Reviewing a minibinder for a bacterial HTH GntR-type domain-containing protein

The starting design was a 65-residue minibinder with two helices, set against a bacterial HTH GntR-type domain-containing protein. All structures were computed, so every binding effect is a prediction, not a measurement.

Target: MTSPVPPSLQRVRRRPRLAEAVVEDLVNAIVTETYPAGSALPPEGILGDMYEVSRTVVREATMALTEKGLVVSQQGRGTIVREANAWDMLDPMILAALFRREDGLAYLDNLSEIRSLLEGAMAAKAAQRRTPETIAELKAQIEKLESLIQMPAAYVHEDVAFHDIIMRISGDKLSKAVIDGVQSEALRTHGYSGKLNVEHVRETHEAHRRICDAIVSGDSDGAARAMREHIEGSWARRRAQGPQNG

Starting design: MRRFRFFNPFLDRRFLRRRRRKLRRLERSGQDPEKIRYFRLFIRSNPRLARRFEERPDLIESLLF

Predicted starting complex, target first:
């Protein structure tokens, strides 16, 4: 057995693409119950045949699933799928798979609620903790956003930065870490859909201006309200399109 | 733009056709029922259902703004 030295990890960018792809497909299969809790995954030889990959790739994939809490090795039974309460629920691949379930919109509803509550609270804290330096930083970011209204893809990138500034200024590192995890999956999987138009960007920009104004003025309650209305409104608009609209 | 950070080759139509052909060969031989069962599960997991939110990336995008 030669497992202790992973020399291939230094060349991993190409290999993780293949092993990560196997992990992603198995995560989807587990989370959507193709392999239900308590069942065994296919043995390594069958997994290698199914995915047309080496035994080494299969082993790397299985280790990743174990680290995510999705499976456990049981002597004599193979690799067994665990109950959902064992899963690392904020893992980006698991979140993406949850969204792909038939009830995936409910998970997005829950994440939108978490985002609204935590970012609202962080906006209020940012207003309380404002300094001339943080005010200048927020105003500069709003000006950058305004210059990008006609360029939705660039706007989205700087939109993420606007929220990040507010969360950092809030000083609430734990709430920020939760939101960072959720937003990291969106950036990884669907950075920009191409469906946002300039009119939508203008509406979003006005919401950002209201948030910035409340923070700059030190209006904690107003900042929280403006942030929650922004996040909830954005989700409600997209939610109303429904799955059958695309 | 619809680009994801990671392209998943196991959702590719050519790969899936190759796997369906393999399953048909396994079924004709009948010699490995455990492998046949797992290949059936693999094929029956609906790539279109598993990719539903790729058709509506704007729903996940809402986590950003």
């Amino acid at each position: 057995m030669t497992s202790p030295v992973p020399p291939s990890l230094q060349r991993v960018r190409r290999r993780p693409r293949l092993a990560e792809a196997v992990v992603e497909d198995l995560v989807n299969a587990i989370v959507t119950e193709t392999y239900p809790a308590g069942s065994a995954l296919p043995p390594e030889g069958i997994l290698g045949d199914m995915y047309e990959v080496s035994r080494t790739v299969v082993r790397e994939a299985t280790m990743a699933l174990t680290e995510k809490g999705l499976v456990v090795s049981q002597q004599g039974r193979g690799t067994i799928v665990r109950e959902a309460n064992a899963w690392d629920m904020l893992d980006p691949m698991i979140l993406a798979a949850l969204f792909r379930r038939e009830d995936g919109l409910a998970y997005l509803d829950n994440l939108s609620e978490i985002r609204s509550l935590l970012e609202g609270a962080m906006a209020a804290k940012a207003a309380q903790r404002r300094t001339p330096e943080t005010i200048a930083e927020l105003k500069a970011q709003i000006e950058k956003l305004e210059s990008l209204i006609q360029m939705p893809a660039a706007y989205v990138h700087e939109d993420v930065a606007f929220h990040d500034i507010i969360m950092r200024i809030s000083g609430d590192k734990l709430s920020k870490a939760v939101i960072d995890g959720v937003q990291s999956e969106a950036l990884r999987t669907h950075g920009y859909s191409g469906k946002l138009n300039v009119e939508h960007v203008r509406e979003t920009h006005e919401a950002h201006r209201r948030i910035c104004d409340a923070i700059v003025s030190g209006d904690s309650d107003g900042a929280a309200r403006a942030m929650r209305e922004h996040i909830e409104g954005s989700w409600a608009r997209r939610r109303a399109q429904g799955p059958q609209n695309g | 733009m619809r680009r994801f950070r990671f392209f998943n080759p196991f959702l590719d139509r050519r790969f899936l056709r190759r796997r369906r052909r393999k399953l048909r060969r396994l079924e004709r031989s009948g010699q490995d029922p455990e492998k046949i069962r797992y290949f059936r599960l693999f094929i029956r997991s609906n790539p279109r259902l598993a990719r539903r939110f790729e058709e509506r990336p704007d729903l996940i995008e809402s986590l950003l703004f």

The binder's opening loop and first helix met target A21, Y51 and E52. Its long second helix placed Y38 against target P42 and I46, passed target F99, and ended near target W235 and R238.

The first mutant, Y38R with L59M, was severely impaired in predicted binding and had no reliable pose. Binder Y38 had packed against target Y35, L41, P42, P43 and I46, and binder L59 against target W235 and R238. Arginine probably suited the nonpolar patch poorly, though neither replacement was tested alone.

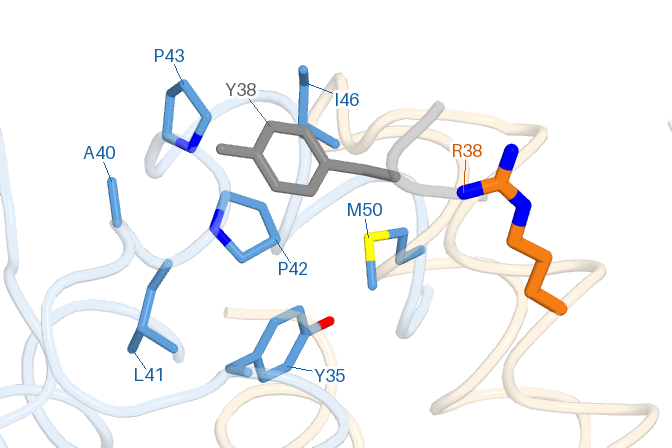
Y38R overlaid on the earlier pose, with the old side chain gray, the new one orange, and target residues including Y35, P42 and I46 blue. Each close-up shows one of several predicted models, with close polar atoms joined by dashes; some don't hold up in repeat predictions, and the text doesn't count them.

In a word, the prediction for R19Y with D58W was worse. Binder Y19 rested on target M50, giving up arginine's salt bridges to target D49 and E52. Binder W58 met target G242 in place of a backbone hydrogen bond to target R238, and the pose shifted. Lost charge pairing may have contributed.

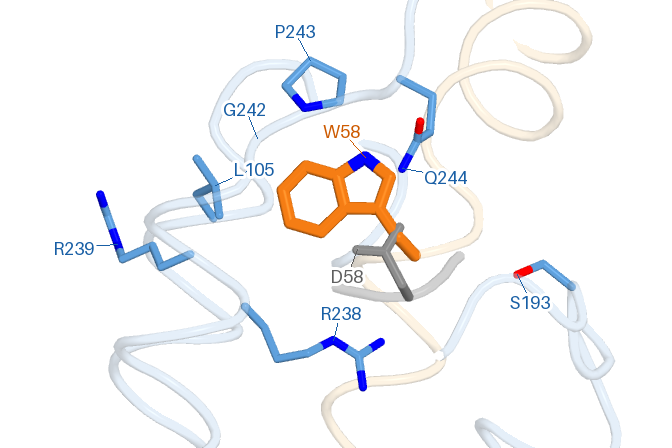
D58W near target R238, G242 and P243.

Built into the starting design, Y38F with S62M loosened predicted binding sharply, leaving no dependable pose. Phenylalanine lacked the hydroxyl that likely bonded to the backbone of target A40, while methionine may have crowded target W235 and R238, where serine had fitted. Either could have been responsible.

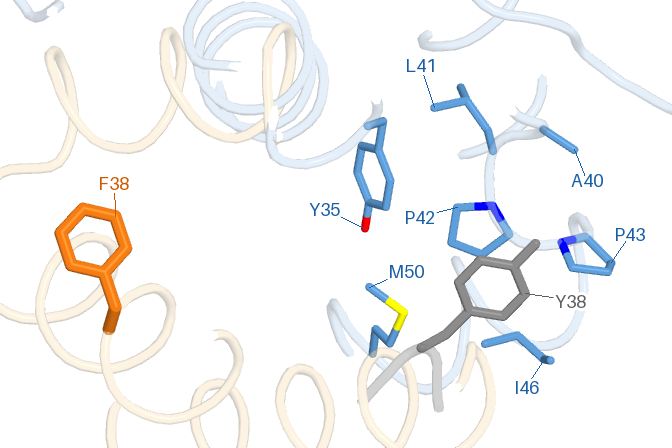
Y38F overlaid on the earlier pose, beside target A40, P42 and I46.

Following S45L and L59V, the binder was expected to bind less tightly. Its position 45 still touched target T34, but its V59 only grazed target L108, whereas leucine had reached target W235 and R238. The shorter side chain plausibly left that site underfilled.

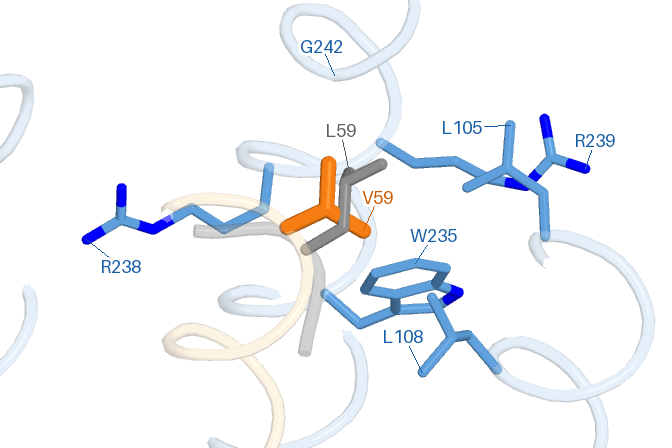
L59V among target L108, W235 and R238.

The mutant pairing F39R with F53G was greatly impaired in computed binding and could not be placed with confidence. Binder F39 had lain against target D49 and M50, and binder F53 against target F99, R100 and L108. Losing both rings likely cost packing, and glycine may also have weakened the helix.

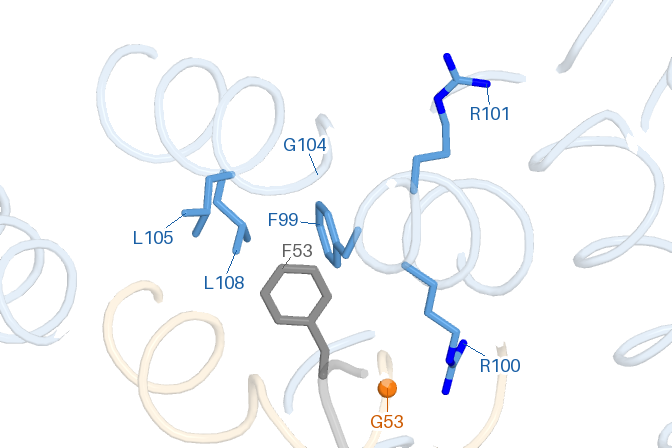
F53G overlaid on the earlier pose, near target F99, R100 and L108.

For F7L with L59Y, the predicted verdict was better. Binder position 7 had no persistent contact before or after. Binder Y59 kept target W235 and R238 and added L105, L108, G242 and P243, suggesting that the larger ring filled the site more fully, although contacts elsewhere also shifted. Both replacements were carried forward in the best design so far.

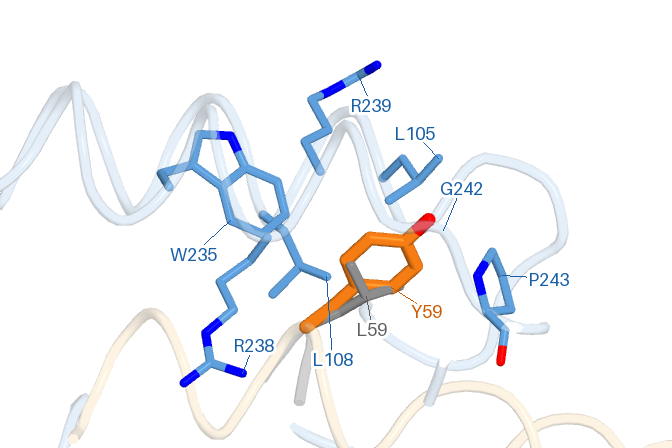
L59Y among target L105, W235, R238 and P243.

Added to that design, Y38W with I60M roughly preserved predicted binding and was not kept. Binder W38 covered the same patch as tyrosine without the hydrogen bond to target A40, hinting that the bond was dispensable with a large ring present. Binder M60 retained isoleucine's partners and added target A96.

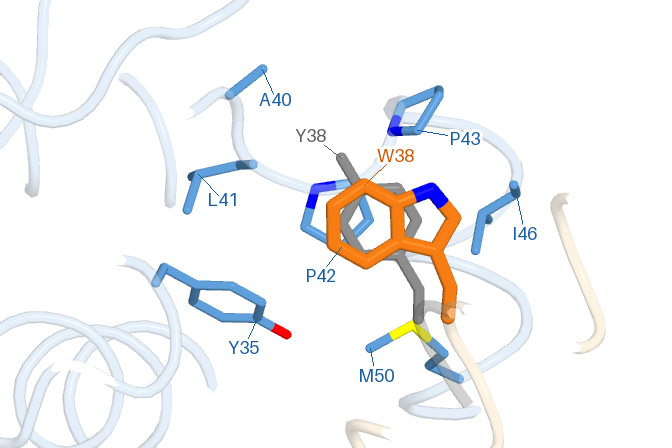
Y38W beside target Y35, P42 and I46.

After L49M and L63A, the binder was expected to bind about as tightly as the best design so far, which stayed unchanged. Binder M49 reached beyond target N28 to T32 and R100. Binder A63 lost target L111 and S112 but kept its backbone hydrogen bond to target R115. Gains and losses may have balanced.

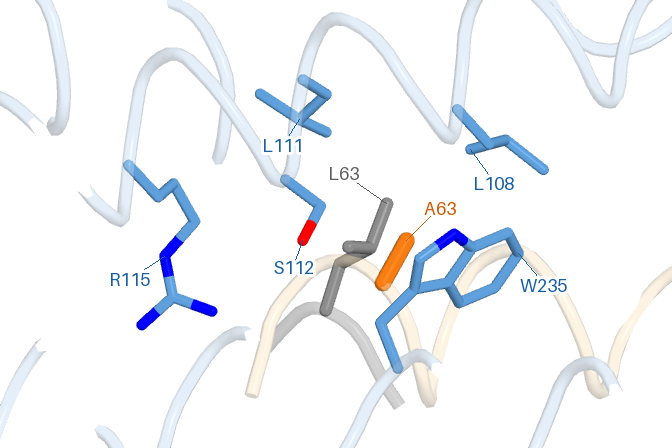
L63A near target L108, L111 and R115.

Modelled binding was essentially unchanged for R5K with L63A, and neither was adopted. Binder position 5 lost a faint touch on target T189, and binder A63 retained only target L108. This second neutral result suggested that leucine's bulk at binder position 63 mattered little.

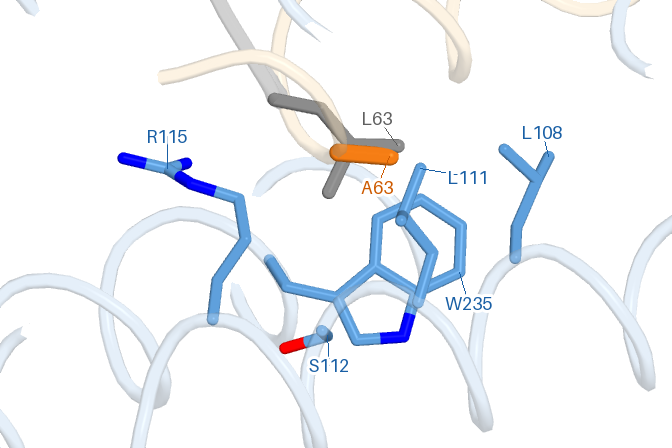
L63A with target L108, S112 and W235.

The prediction for F10G with R52L was far worse, and no trustworthy pose emerged. Binder F10 had nestled among target A21, V22, D25 and Y51, while binder R52 had formed a salt bridge with target E102. An aromatic contact and a charge pair vanished together, so their shares of the loss remained unknown.

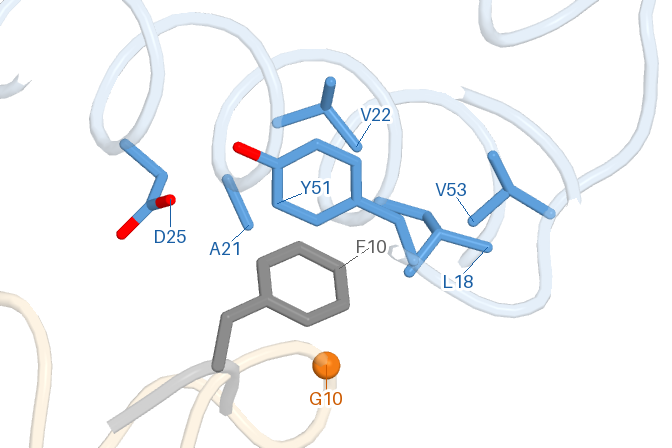
F10G overlaid on the earlier pose, near target A21, V22 and Y51.

Introduced into the best design so far, F6V with S62A left predicted binding about level and was set aside. Binder V6 met target R14, whereas phenylalanine had lacked a steady partner. Binder A62 kept target R238 and added W235. These extra contacts brought no evident benefit.

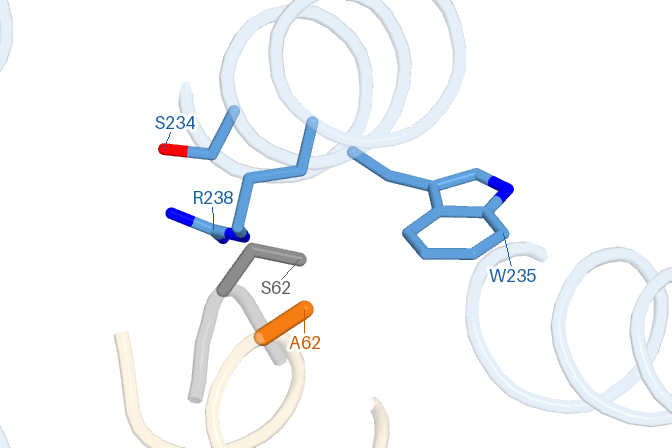
S62A beside target S234, W235 and R238.

Following S45H and N46L, the binder was predicted to bind more tightly, and both replacements were kept. Binder S45 had simply rested on target T34; histidine hydrogen-bonded to target D25 and T34 and packed against N28 and A29. Binder L46 gave up asparagine's hydrogen bond to target D25. Histidine's polar ring seemed the likelier source of the gain, but it was not tested separately.

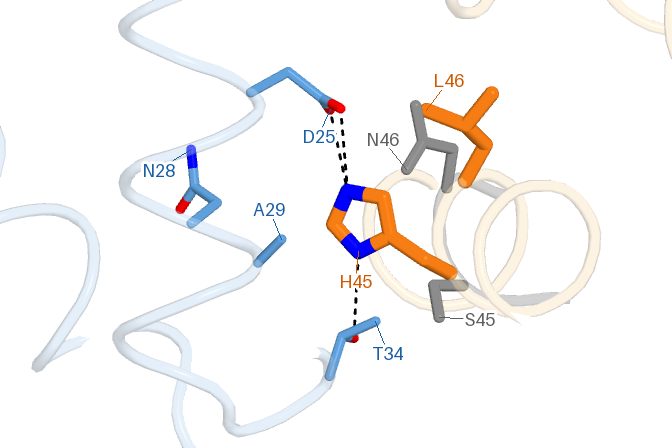
S45H and N46L facing target D25, N28, A29 and T34.

The mutant combining P57A and S62A showed improved computed binding and became the best design so far. Binder A57 brushed target Y192 and S193, where proline had made no lasting contact. Binder A62 stayed against target W235 and R238 but lost serine's hydrogen bond to the latter, and binder N8 gained bonds to target A21 and E24. Since S62A had been neutral in another pairing, removing proline may have helped by steadying the helix; the local contacts alone did not explain the gain.

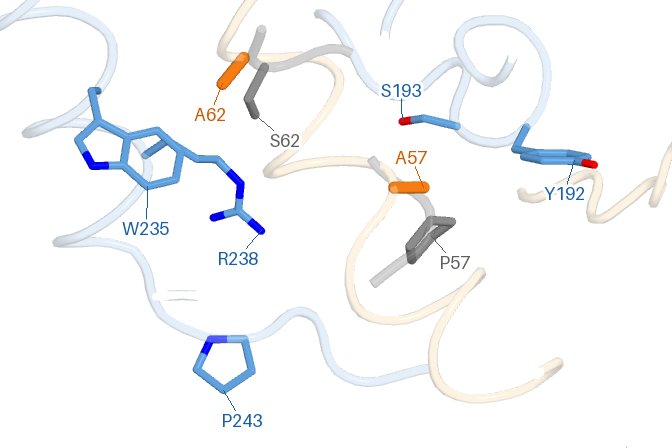
P57A and S62A near target Y192, S193, W235 and R238.

Summed up, L41Q with R52D was predicted to be worse and was dropped. Binder Q41 turned a light touch on target T34 and Y35 into packing and a bond to the T34 backbone, though binder Y38 lost some contacts. Binder D52 only skimmed target R100, losing arginine's hydrogen bond to target R101 and salt bridge to E102. Placing an acid near that glutamate was probably unfavorable.

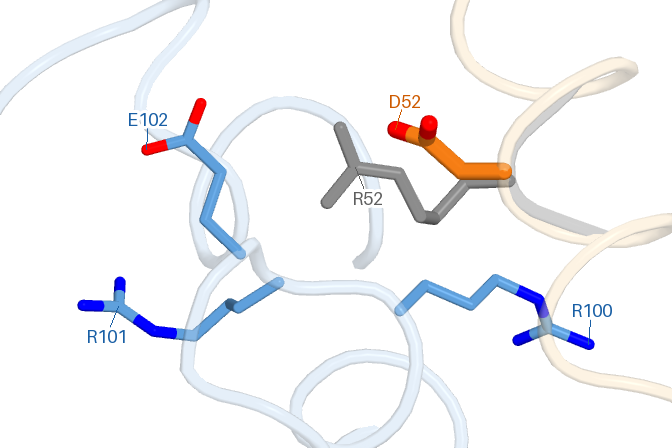
R52D beside target R100, R101 and E102.

Engineered into the best design so far, R5L with F53W roughly maintained predicted binding and was not retained. Binder L5 lost a marginal contact with target Y192. Binder W53 leaned on target R100 just as phenylalanine had, its larger ring finding no new partner.

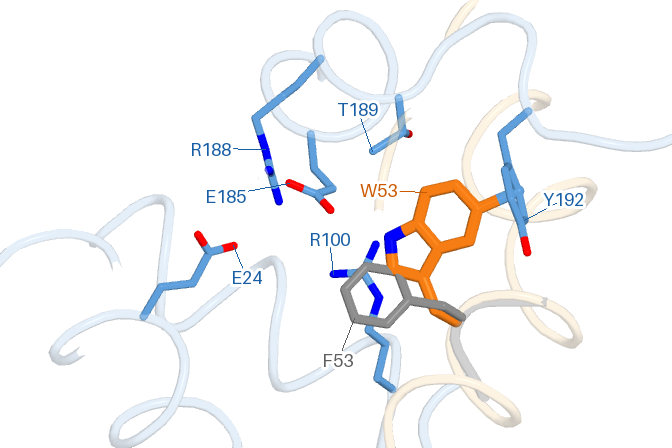
F53W with target residues including R100, E185 and R188.

The best design overall carried F7L, S45H, N46L, P57A, L59Y and S62A. It was predicted to bind far better than the start, with a confidently modelled interface.

Final design: MRRFRFLNPFLDRRFLRRRRRKLRRLERSGQDPEKIRYFRLFIRHLPRLARRFEERADYIEALLF

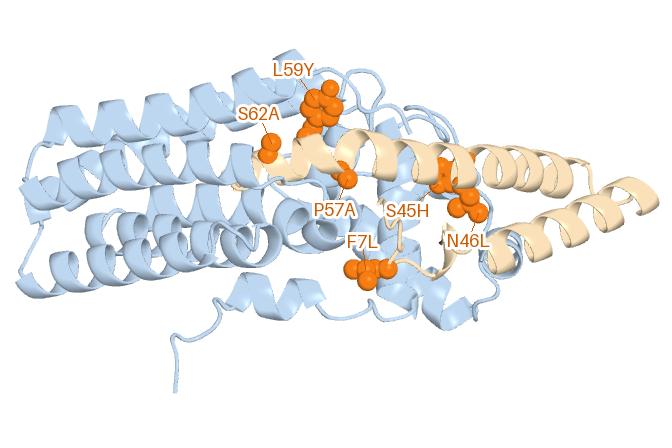
The whole final complex, with the target pale blue, the binder pale orange and side chains that differ from the start as orange spheres.

The predictions favored aromatic side chains spread along the binder: F10 against target A21, V22 and Y51, tyrosine or tryptophan at 38 against target P42 and I46, and Y59 among target L105, W235 and R238. They also favored histidine at binder position 45, bonding to target D25 and T34, and arginines at binder 19 and 52, facing target E52 and E102 respectively. Alanine suited binder positions 57 and 62 and was tolerated at 63.

Because replacements came in pairs, these preferences remained inferences. With that caution, the predictions argued against removing the binder's rings at 10, 39 and 53, putting charge at 38, shortening 59, enlarging 62, or giving up the arginines that faced the target's acidic residues.